Interviewer: A phenylalanine stands out from a strand of our target, a predicted universal stress protein from Clostridium, in a site that also takes in a helix and a loop. The target sequence is: MTKRKILIPVDGTDRSMHSLDWIKKLFEKDEIQVTLMNVVEMFMAKDTMIKDKMYRAQQISHRVLDKAEKELDGYEVEKYLTFGYADDKILKKAEQDKFDMIVMTRSTKTALDRMIGSVTSKIIKNANTLVAIIPE

The starting nanobody, numbered sequentially and not by an antibody scheme, is: EVQLVESGGGLVQPGGSLTLSCAASGFTDEILYMAWYRQAPGKKRELVAYVLGDGTTDYMDSVKGRFTISRDNAKNSVYLQMNSLRAEDTAVYYCAAITFGPDLPLKEYWGQGTLVTVSS

Modelled complex:
């Protein structure tokens, strides 16, 4: 049986890890293969230290992906790191590798309620792939 | 096989202009950072300009307003337009690129360089 391909962007926050709990509730280990994706967003500001910042960001990204992978112990997991705008890279990865679903966590802040972040909104508008938004 | 090939170097008079080109081939992932460096005889190699995948650029102070870096993502090429050239711009110019290597660390690639000589 061909496993479903699930793309899960993670940023290391507790909210992004919340998606992993739902994946374990919704799918058995033999039903899916997961790609955990971290997009390092580069600042637009001029900075002669940009190369050093890229190497540091890679180290942080590896820690984020390793933490997320541990939460999916027993699942088939691939880790993927890239740099750029998160919405652009997530959409491109999903299309290129023919993912069945993108699973994202909805960002909700009660004090300054931005019901859906700009990345999530752009993905909902432009994805040709099923998109699941995990509440809370 | 990853390669960076520079071209466009040569002899030019002070005040003249020159365009350097760098063609990148063999990359399997997007190139995150492309840059021009230069090394004058007896000097350390120094960053001249860089361009990121999103188009963000920066320049060393001594070339601002005279040099322009640009990138053609369709051709995986980077260019350095050099105007108002001065004797102190004489150097070997190197193209550099950063992408992911086979093991998911960032990997830096360099060309072999092209000589620019600014002389009367």
């Amino acid at each position: 049986m061909t496993k479903r391909k699930i793309l899960i962007p993670v940023d290391g926050t507790d909210r992004s890890m919340h998606s992993l709990d739902w994946i374990k509730k919704l799918f058995e280990k033999d039903e899916i293969q997961v790609t955990l994706m971290n997009v390092v967003e580069m600042f637009m500001a001029k900075d002669t230290m940009i190369k050093d910042k890229m190497y540091r960001a890679q180290q942080i990204s590896h820690r984020v992906l390793d933490k997320a992978e541990k939460e999916l112990d027993g699942y088939e997991v691939e880790k993927y790191l890239t740099f750029g705008y998160a919405d652009d890279k997530i959409l491109k990865k999903a299309e290129q590798d023919k993912f069945d679903m993108i699973v994202m966590t909805r960002s909700t802040k009660t004090a300054l309620d931005r019901m859906i972040g700009s990345v999530t909104s752009k993905i909902i508008k432009n994805a040709n792939t099923l998109v699941a938004i995990i509440p809370e | 096989e990853v390669q960076l090939v520079e071209s466009g170097g040569g002899l030019v008079q002070p005040g003249g202009s020159l365009t350097l080109s760098c063609a990148a081939s063999g990359f399997t992932d997007e190139i995150l950072y492309m840059a021009w460096y230069r090394q004058a005889p007896g000097k350390k190699r120094e960053l001249v300009a860089y361009v990121l995948g999103d188009g963000t650029t920066d320049y060393m102070d001594s070339v601002k307003g005279r040099f322009t870096i640009s990138r053609d993502n369709a051709k995986n090429s980077v260019y350095l337009q050099m105007n108002s050239l001065r004797a102190e711009d004489t150097a070997v110019y190197y193209c550099a690129a950063i992408t992911f290597g086979p093991d998911l660390p960032l990997k830096e690639y360099w060309g072999q360089g092209t000589l620019v000589t600014v002389s009367s």

What are the comparisons based on?

Designer: Every effect comes from a computed assessment of a predicted interface, so neither structures nor outcomes are measured. Each step mutates the parent, meaning the best design so far.

Interviewer: What happens with Leu32Phe in CDR1 and Asp58Glu in CDR2 together?

Designer: Predicted binding is about unchanged, and the start remains the parent. Phe32 lies against the target's Met54 and Phe83, as leucine does. Glu58 stays against target Lys46 and reaches Thr48, but lacks aspartate's hydrogen bond to the Asp47 backbone. The binder's Leu104 also gains packing with target His62, Leu65 and Leu81, so gains and losses may cancel.

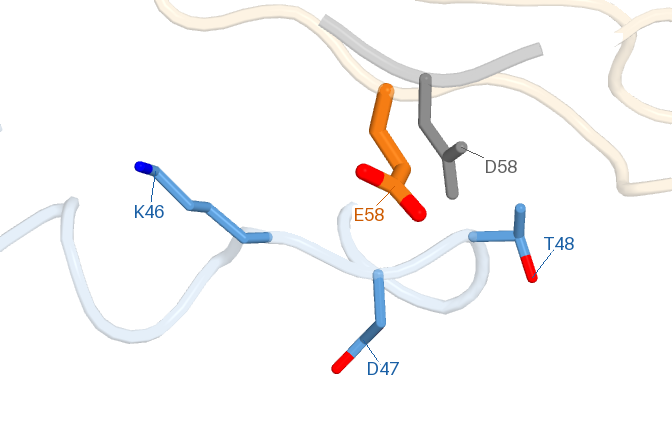
Asp58Glu, with the old side chain in gray, the new one in orange, and target Lys46, Asp47 and Thr48 in blue. In every panel, a dashed line is a polar contact in that particular model; a bond that most other predictions lack is treated as absent in the text.

Interviewer: And Tyr33Asn, in CDR1?

Designer: It is predicted to impair binding. The tyrosine ring covers Ile50 and Met54 on the target helix, and a small polar amide is probably a poor substitute on that hydrophobic patch. The variant cannot be placed reliably, so its own contacts are unknown.

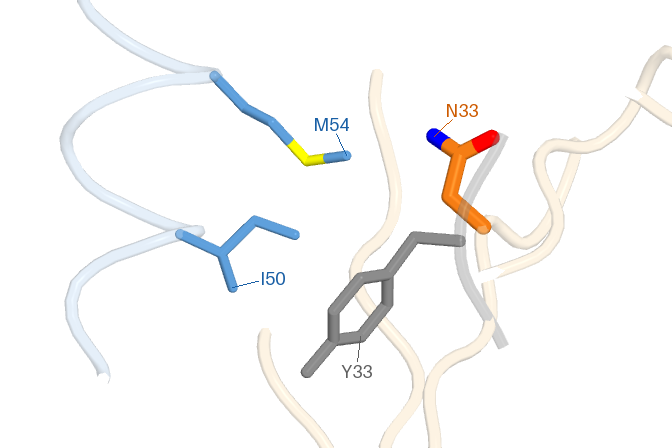
Tyr33Asn beside target Ile50 and Met54.

Interviewer: What does Ile98Val do in CDR3?

Designer: It brings a predicted loss. Ile98 rests against target Lys51, whose long side chain offers hydrocarbon surface as well as charge. Valine is one carbon smaller and may fall short, though the variant's modelled position is too uncertain to show that.

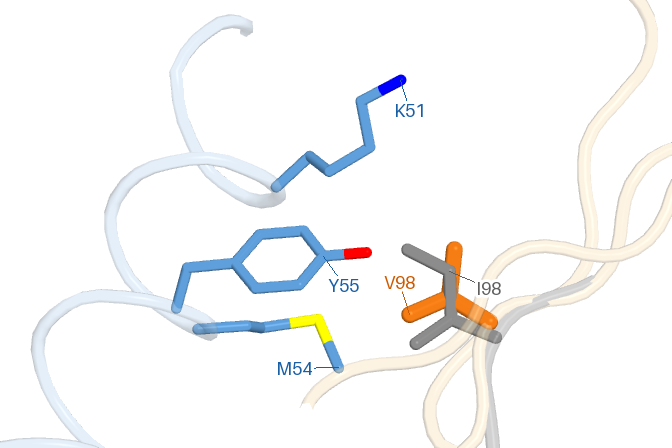
Ile98Val laid onto the parent's pose, with target Lys51, Met54 and Tyr55.

Interviewer: How about Leu106Val, further along CDR3?

Designer: That is expected to reduce affinity. Leu106 nestles among the target's Met54, Tyr55, Gln58 and Phe83, spanning helix and strand, while its backbone hydrogen-bonds to Gln58. No dependable arrangement emerges for valine. I infer that this spot needs leucine's reach.

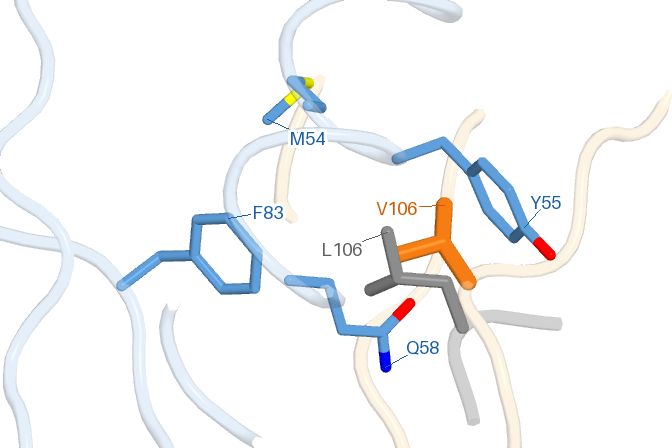
Leu106Val among target Met54, Tyr55, Gln58 and Phe83.

Interviewer: And Leu106Ser at the same position?

Designer: Also a predicted loss, again without a trustworthy binding geometry. Serine is both short and polar, so it presumably leaves the same largely hydrophobic surface uncovered. The starting design is still the parent.

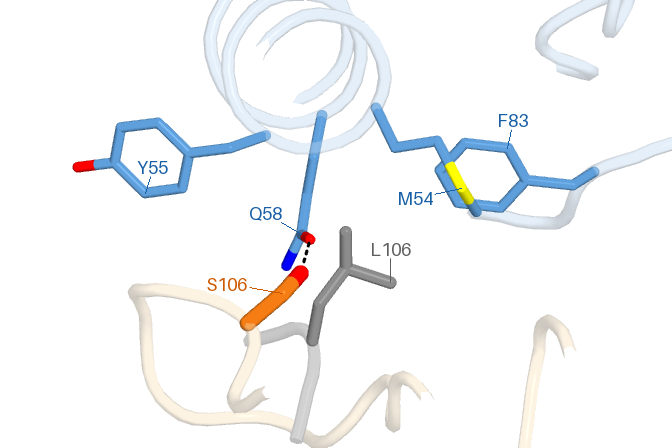
Leu106Ser with target Met54, Tyr55, Gln58 and Phe83.

Interviewer: What comes of pairing Gly53Asn in CDR2 with Pro105Arg in CDR3?

Designer: A large predicted gain, and both mutations enter the new parent. Gly53 has no consistent contact, whereas Asn53 hydrogen-bonds to the backbone of target Phe83. An amide suits exposed backbone because it can both donate and accept hydrogen bonds. Pro105 only grazes target Gln58, and Arg105 grazes Gln58 and His62. The new bond is a plausible explanation, but this step cannot divide the credit.

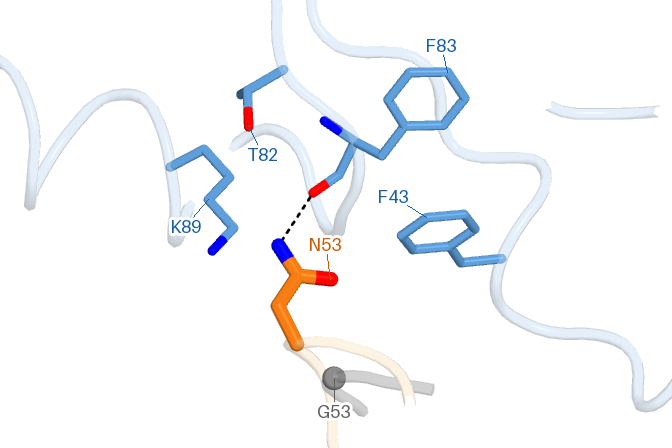
Gly53Asn near target Phe43, Thr82, Phe83 and Lys89.

Interviewer: On that parent, what about Asp29Gln with Leu32Met, both in CDR1?

Designer: Expected affinity holds about level, and neither is kept. Asp29 hydrogen-bonds to target Tyr80, which Gln29 merely brushes. Met32 keeps leucine's contact with target Phe83 but not the one with Met54. The contacts look thinner and don't explain why the outcome is neutral.

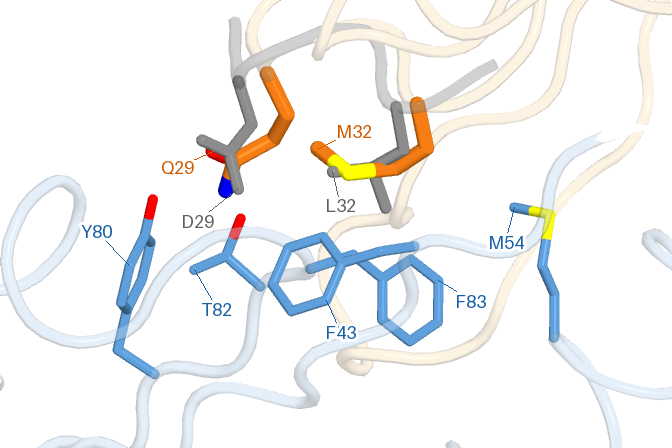
Leu32Met and Asp29Gln with target Phe43, Met54, Tyr80, Thr82 and Phe83.

Interviewer: How does Phe100Val in CDR3 fare?

Designer: It is predicted to improve binding and is carried forward. Phe100 touches target Gln58, Leu81 and Phe83, while valine touches only Leu81. Elsewhere, the binder's Glu30 gains a hydrogen bond to target Tyr80, and its Leu104 settles against target His62 while moving its backbone hydrogen bond from His62 to Gln58. Binder Tyr37 loses its bond to target Lys51, and binder Leu52 leaves target Phe43. A smaller side chain may let CDR3 seat more comfortably, but such mixed changes give no clear cause.

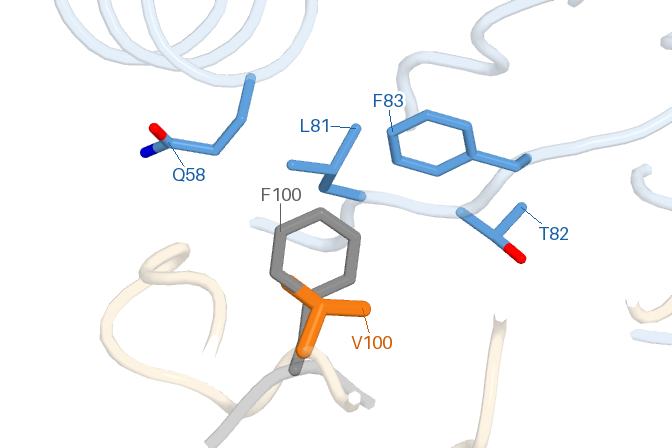
Phe100Val beside target Gln58, Leu81, Thr82 and Phe83.

Interviewer: And Leu52Val, in CDR2?

Designer: This one is expected to enhance affinity, so it joins the parent. Leu52 has no stable partner at this stage, whereas Val52 lies against Phe43 in the target loop. The hydrogen bonds from binder Tyr37 to target Lys51 and from the Leu104 backbone to target His62 return, and the Leu106 backbone bonds to target Gln58. In exchange, binder Glu30 releases target Tyr80, and Leu104 gives up its bond to target Gln58 and its packing with Leu65. Compact valine may simply fit the aromatic ring better.

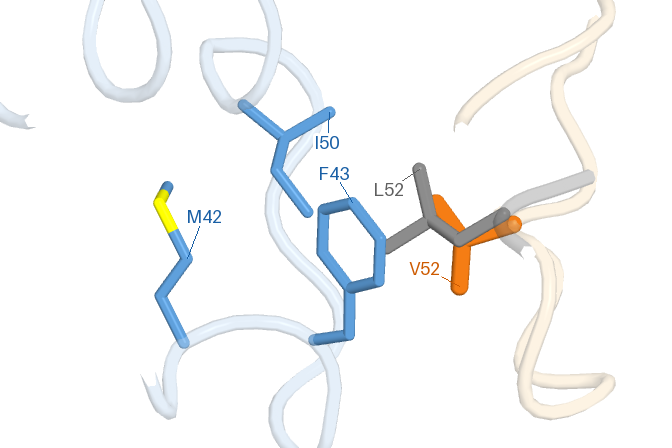
Leu52Val with target Met42, Phe43 and Ile50.

Interviewer: What is the effect of Tyr50Ser, also in CDR2?

Designer: A predicted loss. The binder's Tyr50 leans on target Asp47 and Ile50 and hydrogen-bonds to the Asp47 backbone. Serine hardly reaches Ile50, and its hydroxyl is probably too close to its own main chain to make that bond. Binder Asp58 gains packing with target Thr48, while binder Glu30 loses a hydrogen bond to target Thr82.

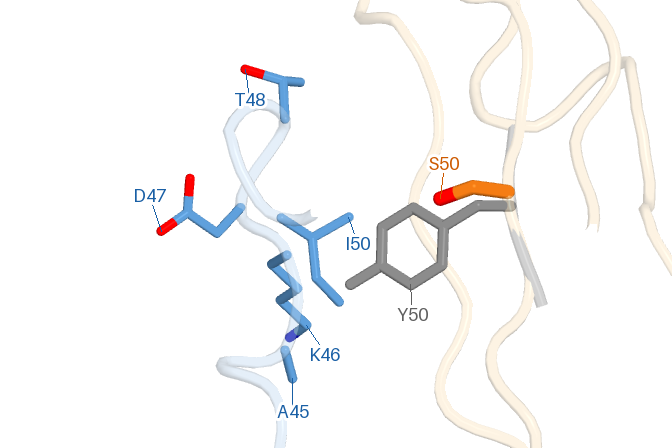
Tyr50Ser facing target Ala45, Lys46, Asp47, Thr48 and Ile50.

Interviewer: And Tyr50Val instead?

Designer: It is predicted to impair binding severely, and the complex has no well-defined arrangement. Valine offers neither the ring nor the hydroxyl, so it probably cannot reproduce tyrosine's hold on the target loop.

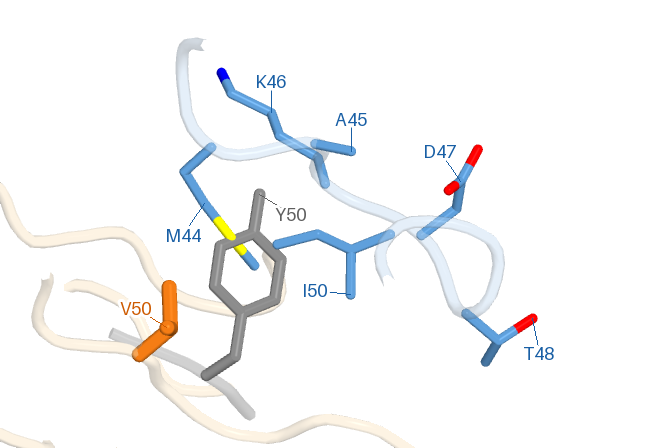
Tyr50Val by target Met44 through Thr48 and Ile50.

Interviewer: What about Tyr59Val, at the end of CDR2?

Designer: That is expected to reduce affinity, so tyrosine stays. Tyr59 only skims target Thr48, and valine makes no lasting contact. Other binder residues are affected, though: Tyr37 loses its bond to target Lys51, Leu47 its packing with Thr48, and Asp58 its bond to the Asp47 backbone. This suggests that Tyr59 helps position its neighbours.

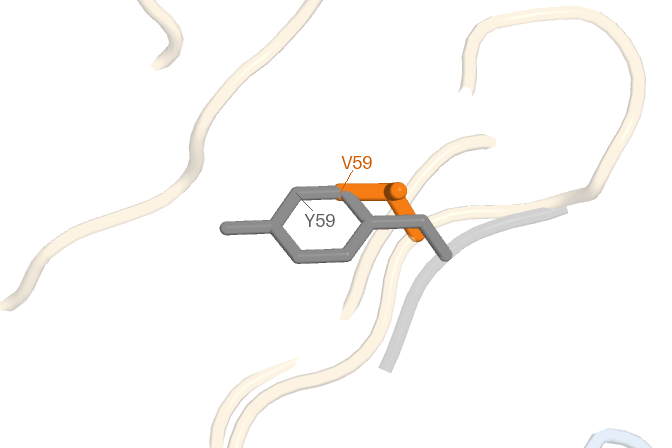
Tyr59Val, with no target residue near enough to be drawn.

Interviewer: Suppose Tyr50Val is combined with Asp54Arg in CDR2?

Designer: The pair gives a large predicted loss. Val50 holds none of tyrosine's contacts with target Asp47 and Ile50. Arg54 keeps aspartate's packing against target Tyr85 and adds salt bridges to Asp87 and Asp88. Binder Glu30 trades its bond to target Thr82 for a salt bridge with Lys92, and binder Val52 picks up target Met42. Since Tyr50Val alone is also a large predicted loss, the new charge pairs apparently cannot make up for it. What Asp54Arg would do alone is unknown.

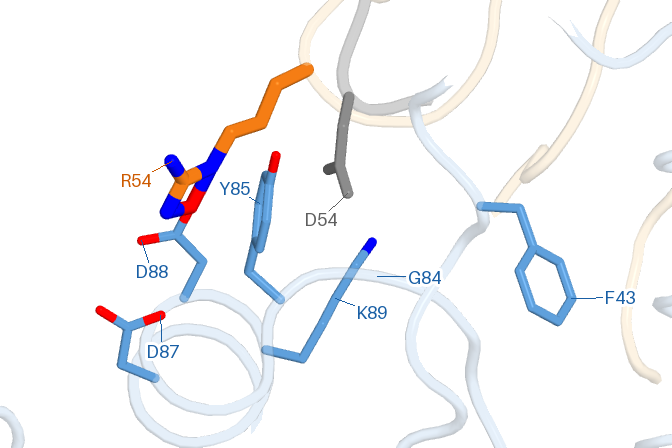
Asp54Arg near target Tyr85, Asp87, Asp88 and Lys89.

Interviewer: What if Asn53Gly restores the original CDR2 residue?

Designer: The reversal is predicted to impair binding, and Asn53 is retained. In this parent it lies against target Phe43 as well as bonding to the Phe83 backbone, and glycine does neither. Because Arg105 remains, this step shows that asparagine contributes in its own right, though it doesn't settle whether the arginine helps too.

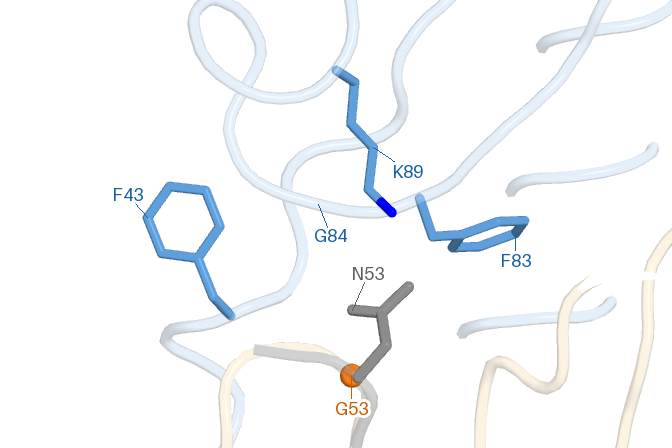
Asn53Gly with target Phe43, Phe83, Gly84 and Lys89.

Interviewer: And Tyr50Leu, in CDR2?

Designer: It is expected to reduce affinity sharply, with no reliable placement on the target. Leucine is larger than valine but still cannot supply tyrosine's bond to the target's Asp47 backbone. Taken together, the replacements suggest that this position needs a ring and a far-reaching hydroxyl. The contacts don't explain why serine costs less than the two hydrophobic residues.

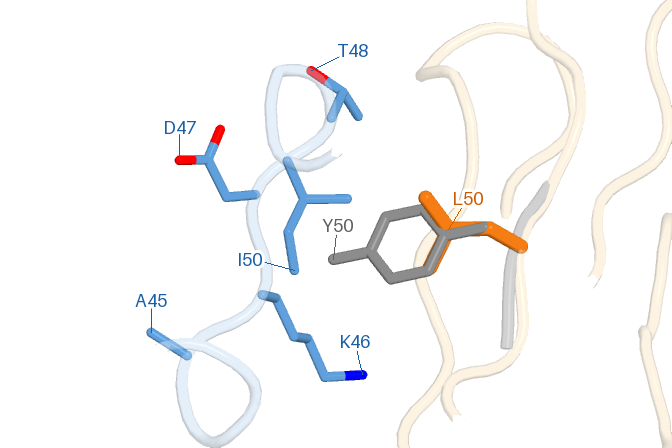
Tyr50Leu laid onto the parent's pose, with target Ala45 through Thr48 and Ile50.

Interviewer: Which design comes out best overall?

Designer: The one carrying Gly53Asn, Pro105Arg, Phe100Val and Leu52Val. It shows a large predicted gain over the start, and its interface is modelled with confidence. Its sequence is: EVQLVESGGGLVQPGGSLTLSCAASGFTDEILYMAWYRQAPGKKRELVAYVVNDGTTDYMDSVKGRFTISRDNAKNSVYLQMNSLRAEDTAVYYCAAITVGPDLRLKEYWGQGTLVTVSS

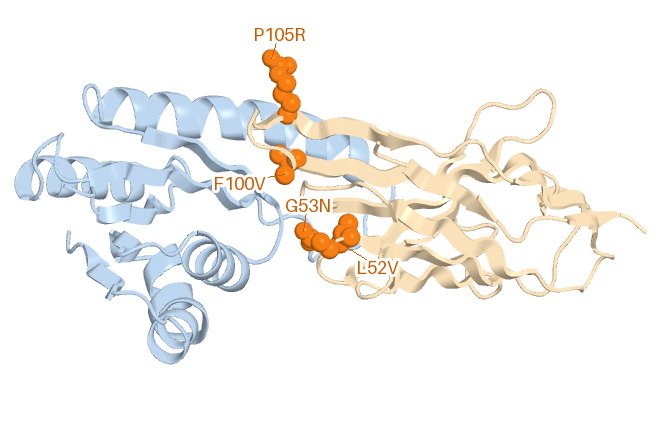
The whole final complex, with the target in pale blue, the binder in pale orange and the side chains that differ from the start as orange spheres.

Interviewer: So what does this target want from a binder?

Designer: The predictions favor hydrophobic cover for the target's helix and Phe83, supplied by the binder's Tyr33, Ile98 and Leu106, with Leu32 apparently more tolerant of change. Target Lys51 also has polar partners in binder Tyr37 and Glu108.

For the target's exposed backbone, they favor side chains that both pack and hydrogen-bond: binder Tyr50 at target Asp47, and binder Asn53 at target Phe83. At binder positions 52 and 100 they prefer compact valine, against target Phe43 and Leu81 respectively.

They argue against shrinking binder positions 33, 53, 98 or 106, against valine at 59 despite that position's scant direct contact, and most strongly against an aliphatic side chain at 50, even with new salt bridges elsewhere.